Researcher: The target is the bacterial ATP-dependent Clp protease adapter protein ClpS: MSQNDQQGDVATQKKSKTKAQKPRLFKVIFHNDDYTTMEFVVRALEVIFNKSPAEATQIMLRIHKRGQGVAGVYSREVAETKVHQTKEWARQEGHPLMVTMEPE

The starting nanobody is: QVQLVESGGGLVQPGGSLRLSCAASGFTISDYLMGWYRQAPGKQRELVARFIIGRGAQYADSVKGRFTISGDNAKNTVYLQMNSLKPEDTAVYYCNAQPHMGGGPVDPLVYWGQGTQVTVSS

Folding the sequences together gives this model.
């Protein structure tokens, strides 16, 4: 049973008066920088975000050309996990890639 | 057409030095993460050193303090200075170029040279 946080409080869940439950979704956003390799960005999108090679390349090019790009849209908990995994892998390979999440 | 041509390998005694060169054509080395990798027989290819010219370099722990990566923009050439060589440094050394997100080219291809043999033996 997934729950959406509707409040500004850390890790709280809204007590709902109704049962109409649309999970609040979060965009995971990659931000461009001058050092991360294009190959790492594509590989992260394929492995962590389950993108096809073609889609991963398109997202990578959007990040490169537009300064950021959406890697995917997920529930809060899934988005948090993917942000953490991406950052951790990037740092292990020496990349300063910035990854954030925000409500859709 | 992109080419990476390594040179400078050979046979050297333990404790000796070699300087490897990687002449690049078809692209500008400052637009790429340039690197040296090596592969000994029966082992996986491993990173030795890599950098974006004019910025910081990364080294494998096994070579820190002994090897130095550098580049010459005018010659479009990357170097690996290898000092205090050990028998375990014996391998084929490969030059590598990977586009980085700050570079001009939008081609995400990774390029490899043909390799140059380094043998450290008494």
């Amino acid at each position: 049973m997934s729950q959406n946080d509707q409040q500004g409080d850390v890790a709280t869940q809204k007590k709902s008066k109704t049962k109409a439950q649309k999970p609040r979704l979060f965009k995971v956003i990659f931000h461009n920088d001058d050092y991360t390799t294009m190959e790492f960005v594509v590989r992260a999108l394929e492995v962590i975000f389950n993108k096809s090679p073609a889609e991963a390349t398109q997202i990578m090019l959007r990040i490169h050309k537009r300064g950021q790009g959406v890697a995917g849209v997920y529930s809060r908990e899934v988005a948090e996990t993917k942000v953490h995994q991406t950052k951790e892998w990037a740092r292990q390979e020496g990349h300063p890639l910035m990854v954030t999440m925000e409500p859709e | 057409q992109v080419q990476l041509v390594e040179s400078g390998g050979g046979l050297v005694q333990p404790g000796g030095s070699l300087r490897l060169s990687c002449a690049a054509s078809g692209f500008t080395i400052s637009d790429y993460l340039m690197g040296w990798y090596r592969q000994a027989p029966g082992k996986q290819r491993e990173l030795v050193a890599r950098f974006i010219i004019g910025r910081g370099a990364q080294y494998a722990d096994s070579v820190k303090g002994r090897f130095t990566i550098s580049g010459d923009n005018a010659k479009n050439t990357v170097y690996l200075q290898m000092n205090s060589l050990k028998p375990e440094d014996t391998a084929v050394y490969y030059c590598n170029a990977q586009p980085h997100m700050g570079g001009g080219p939008v081609d995400p291809l990774v390029y490899w040279g043909q390799g140059t043999q380094v043998t450290v033996s008494s």

Modeller: Every structure and every verdict on binding here comes from computation, not from measurement.

Researcher: Numbering sequentially along each chain, what does P99I in the nanobody's CDR3 do?

Modeller: The calculation disfavors it. Pro99 rests against target Met38 and shares a backbone hydrogen bond with it, whereas the mutant cannot be placed reliably. A branched side chain may fit poorly here.

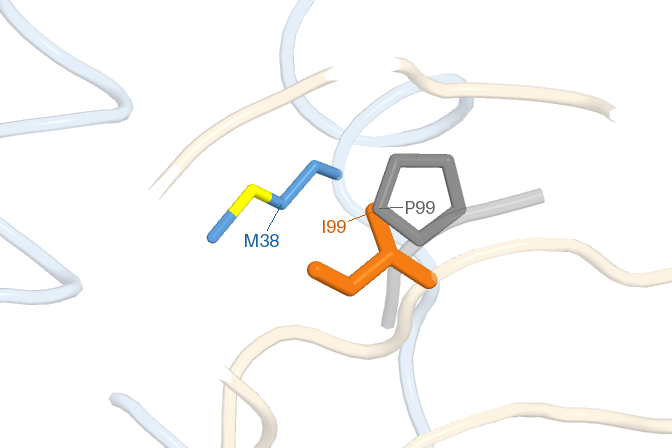
P99I beside target Met38, with the old side chain gray, the new one orange and the target blue. Each close-up shows one of several predicted models, with close polar atoms joined by dashes; the description keeps to bonds found in a majority of the models.

Researcher: What about I52L and R55N in CDR2, with H100R in CDR3?

Modeller: Together they are expected to hurt. Ile52 and Arg55 lie against target Tyr35, while Arg55 and His100 hydrogen-bond to the backbone of target Asp34. No dependable arrangement emerges for the mutant, and no single replacement can be blamed.

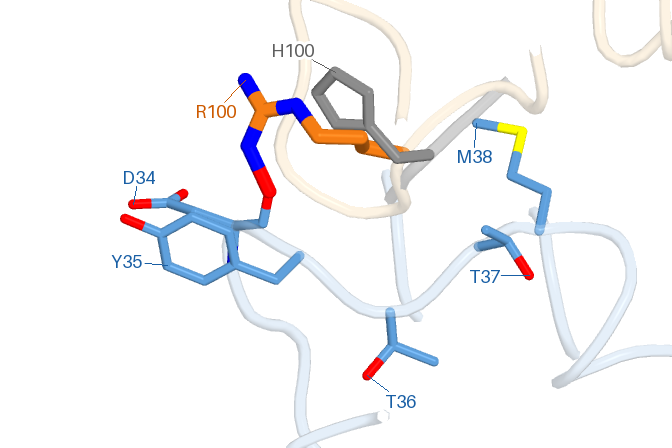
H100R with target residues Asp34 through Met38.

Researcher: And M101A, G102F and P105A, all in CDR3?

Modeller: The modelled interface deteriorates. Met101 nestles among target Thr36, Met38, Val41, Met60, Ile63 and His64, a largely hydrophobic pocket that alanine probably cannot fill. Gly102 makes a backbone hydrogen bond with target Asp33, while Pro105 only grazes the target. The mutant's own contacts are uncertain.

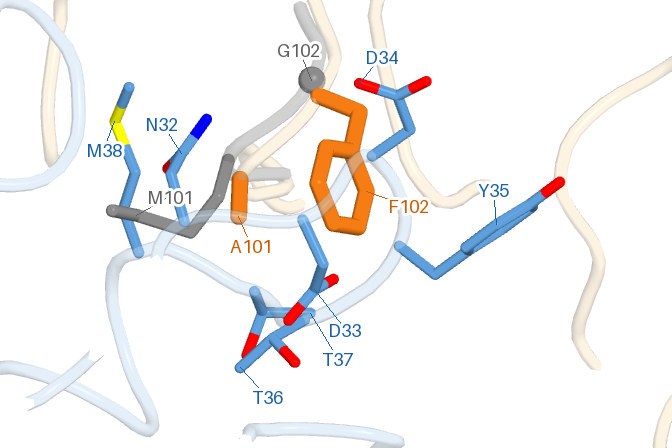
M101A and G102F laid onto the reference's pose, with target Asn32 through Met38.

Researcher: How does P99W fare?

Modeller: It is disfavored, with no trustworthy placement. Like isoleucine, tryptophan may be too bulky where the nanobody's backbone approaches target Met38.

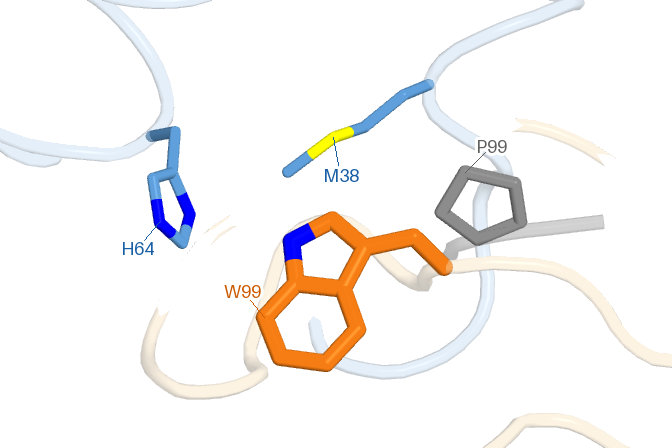
P99W with target Met38 and His64.

Researcher: What happens with H100V, P105V and V110G in CDR3?

Modeller: The modelled interface improves, and this mutant becomes the reference. Val100 trades histidine's hydrogen bond to target Asp34 for nonpolar contact with target Tyr35, which also gains a hydrogen bond from nanobody Arg55. Val105 stays peripheral, and Gly110 gives up valine's contact with target Glu39. Closer engagement of Tyr35 might explain the gain, but the replacements' effects cannot be separated.

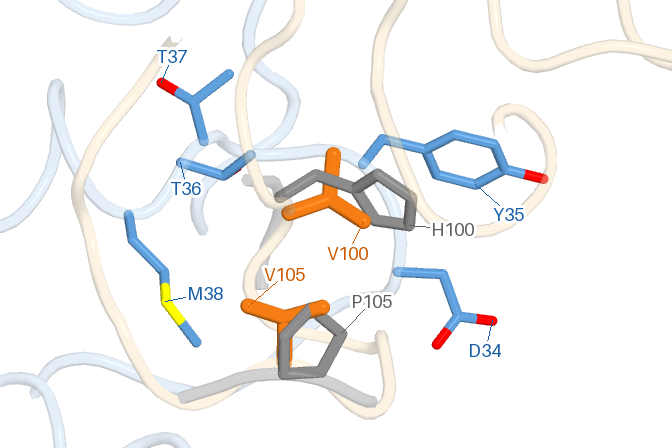
H100V and P105V with target Asp34 through Met38.

Researcher: What of R50Y and R55H in CDR2, plus G102R?

Modeller: That combination is strongly disfavored. In the reference, Arg50 hydrogen-bonds to the backbone of target Glu93, Arg55 to target Tyr35, and Gly102 to the backbone of target Asp33. The mutant has no reliable docking position. Perhaps the rings cannot reproduce arginine's flexible reach, or position 102 lacks room for a side chain.

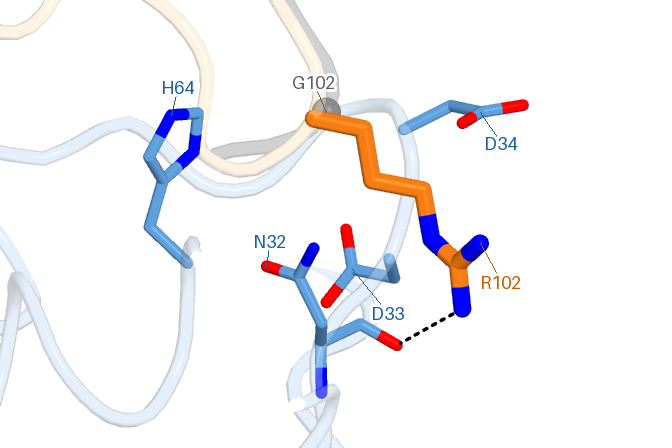
G102R with target Asn32, Asp33, Asp34 and His64.

Researcher: And I52W with G102Y and, further along CDR3, P108L?

Modeller: This set is expected to hurt. It enlarges Ile52 beside target Tyr35 and Gly102 beside target Asp33, and removes the proline lying on target Met38 and Met60. Crowding by the new aromatic rings is plausible, but the mutant's geometry is too uncertain to say.

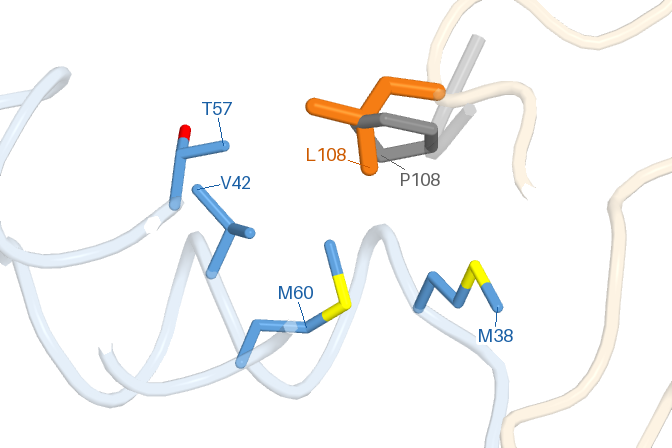
P108L with target Met38, Val42, Thr57 and Met60.

Researcher: How do R55I, M101Y and G102N compare with the reference?

Modeller: The modelled interface deteriorates sharply, leaving no credible placement. Isoleucine cannot make Arg55's side-chain hydrogen bond to target Tyr35. Rigid tyrosine may not suit the pocket around Met101, and asparagine may disturb the backbone shape that Gly102 allows.

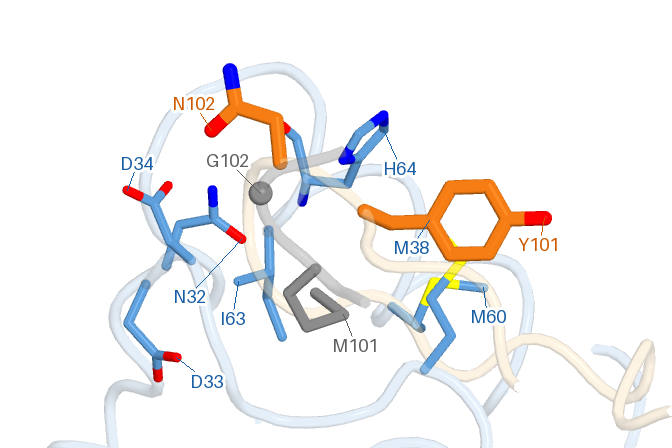
M101Y and G102N laid onto the reference's pose, with target residues including Asp33, Met60 and His64.

Researcher: What does P99A do alone?

Modeller: It is strongly favored by the calculation and becomes the reference. Ala99 keeps the backbone hydrogen bond with target Met38 but sheds proline's packing there. Elsewhere, nanobody Arg50 and Gln98 gain hydrogen bonds to the target's Gly94 backbone and Glu39, respectively, and nanobody Val106 reaches Met38. Nanobody Leu33 loses its packing with target Thr37, Pro108 its packing with Met38, and Arg55 its hydrogen bond to target Tyr35. Given the isoleucine and tryptophan results, a small residue probably lets the loop settle better.

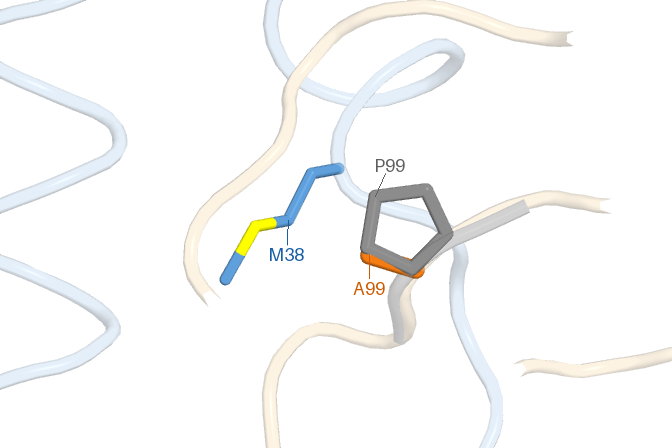
P99A beside target Met38.

Researcher: And M101W?

Modeller: It is expected to hurt badly. Met101 fills its pocket while its backbone hydrogen-bonds to target Thr36 and His64. Tryptophan yields no convincing complex, presumably because its broad ring cannot follow methionine's slender path.

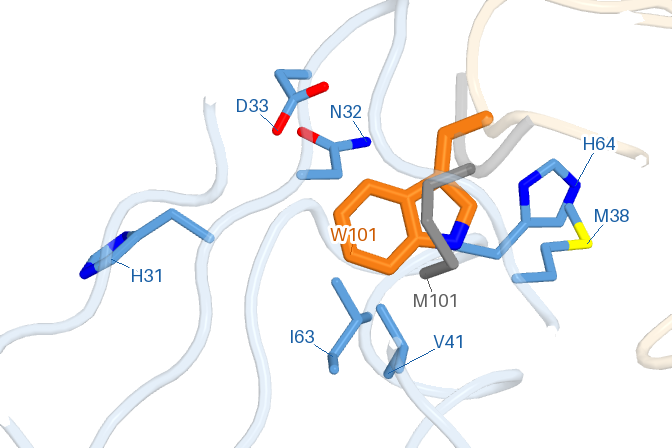
M101W with target residues including Met38, Val41, Ile63 and His64.

Researcher: What about M101L, V106F and P108Y in CDR3?

Modeller: The calculation disfavors them. Leu101 stays in the pocket and gains target Asn32, but no longer packs against target Met38 or His64. Phe106 exchanges target His64 for Met60, and Tyr108 lies against target Met38, Val42, Thr57 and Met60, a surface proline only skims. The added aromatic contact apparently does not offset the altered pocket fit, though the effects are entangled.

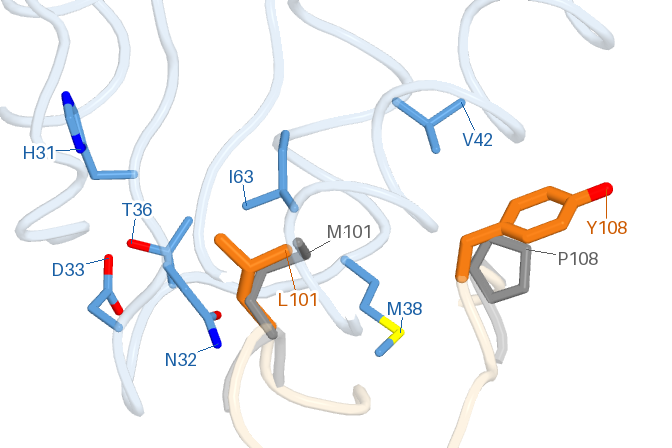
M101L and P108Y with target residues including Asn32, Met38, Val42 and Ile63.

Researcher: How about V100H, V105P and P108L?

Modeller: They are expected to help, and this mutant is the new reference. The restored His100 hydrogen-bonds to the backbone of target Asp34 while keeping contact with Tyr35, and the restored Pro105 remains marginal. Leu108 sits against target Met38 and Val42, a sensible hydrophobic match. Nanobody Arg55 gains a salt bridge with Asp34, and Gly102's backbone bond moves from target Asp33 to Asp34. Gln98 loses its bond to target Glu39, and Val106 its packing with target His64. The credit belongs to the set.

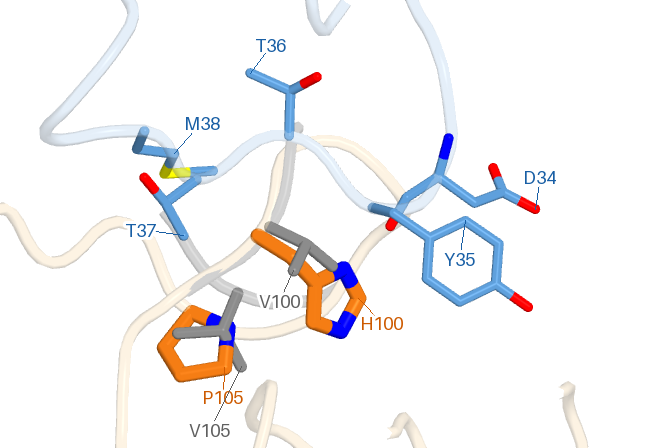
V100H and V105P with target Asp34 through Met38.

Researcher: What comes of R50K, M101Q and V106L?

Modeller: The modelled interface deteriorates greatly, and the new contacts cannot be trusted. Lysine may fail to bridge the backbones of target Glu93 and Gly94 as Arg50 does, and glutamine would bring a polar amide into the hydrophobic pocket. Leucine also adds bulk where Val106 meets target Met38 and Leu61.

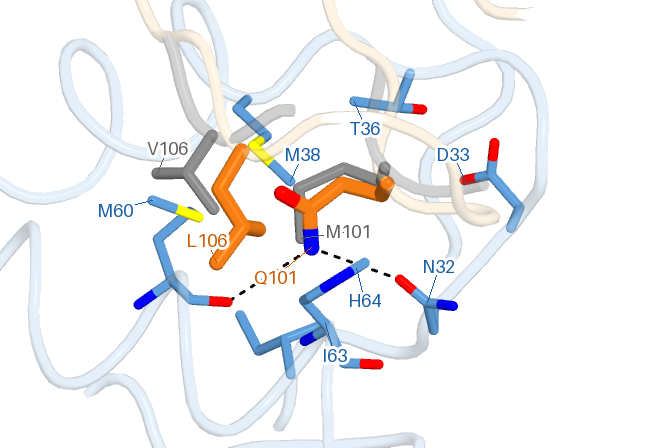
M101Q and V106L with target residues including Thr36, Met38, Met60 and His64.

Researcher: And R55F with G102Y and its CDR3 neighbor G103I?

Modeller: They are heavily disfavored, with no clear binding arrangement predicted. Phenylalanine cannot keep Arg55's salt bridge to target Asp34. Gly102 bonds to that residue's backbone and Gly103 brushes target His64, so two large side chains could distort this stretch of loop.

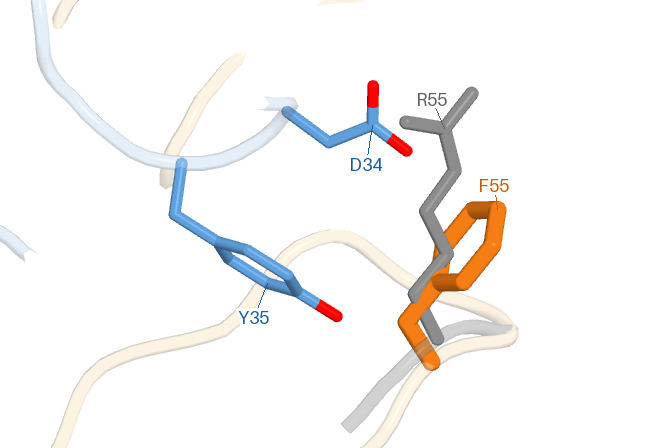
R55F laid onto the reference's pose, with target Asp34 and Tyr35.

Researcher: What does M101L do by itself?

Modeller: It is expected to hurt greatly. Leucine keeps the backbone hydrogen bonds to target Thr36 and His64, but again loses packing with Met38 and His64, and touches target Asn32 instead of hydrogen-bonding to it. Nanobody Gly102's bond slips back to target Asp33. This isolated replacement suggests that the pocket needs methionine's long, unbranched shape as well as its hydrophobicity.

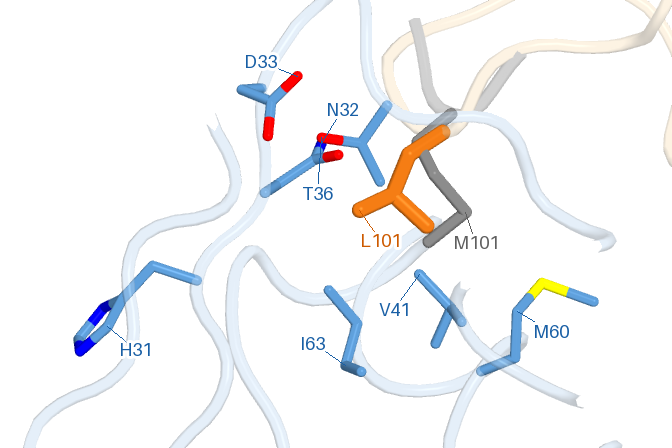
M101L with target residues including Asn32, Thr36, Val41, Met60 and Ile63.

Researcher: What about R55Y, G56T and Q58L in CDR2?

Modeller: The calculation strongly disfavors them. Tyr55 still leans on target Tyr35 but forfeits the salt bridge with Asp34. Thr56 loses glycine's backbone hydrogen bond to Tyr35, and Leu58 loses glutamine's bond to the backbone of target Gly94. These polar links seem to matter collectively.

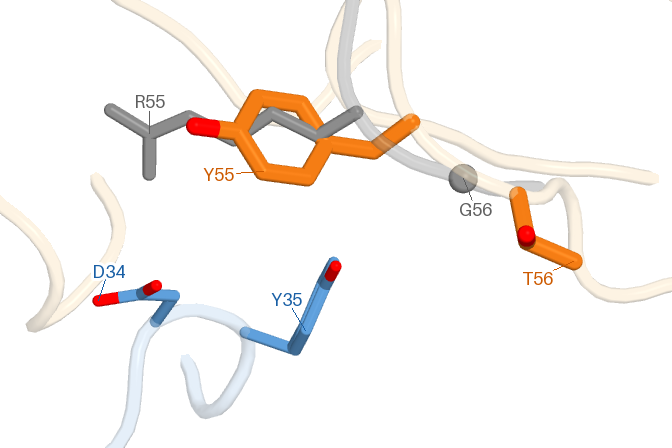
R55Y and G56T with target Asp34 and Tyr35.

Researcher: Which design is best overall?

Modeller: The one carrying P99A, P108L and V110G relative to the start. It is strongly favored over the starting nanobody, and its interface is predicted with confidence: QVQLVESGGGLVQPGGSLRLSCAASGFTISDYLMGWYRQAPGKQRELVARFIIGRGAQYADSVKGRFTISGDNAKNTVYLQMNSLKPEDTAVYYCNAQAHMGGGPVDLLGYWGQGTQVTVSS

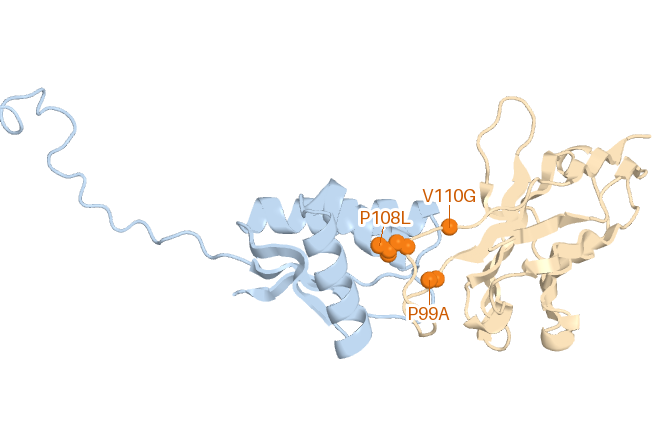
The whole final complex, with ClpS pale blue, the nanobody pale orange and side chains that differ from the start as orange spheres.

Researcher: So what does ClpS want from a binder?

Modeller: The predictions favor a CDR3 that puts Met101 into the hydrophobic pocket and pairs its backbone with target Asp34, Thr36 and Met38. Around that anchor they favor small Ala99, with His100 beside target Tyr35 and aliphatic Val106 and Leu108 covering the patch around target Met38. In CDR2, the favored design sets Ile52 against Tyr35 and keeps polar links: Arg55 to target Asp34, Gly56 to Tyr35, and Arg50 and Gln58 to the target backbone around Gly94.

They disfavor bulk at nanobody position 99 and leucine or tryptophan at 101. Every mutant replacing Arg50, Ile52, Arg55 or Gly102 is also disfavored, although those replacements always come with others, so the case for keeping each is less direct.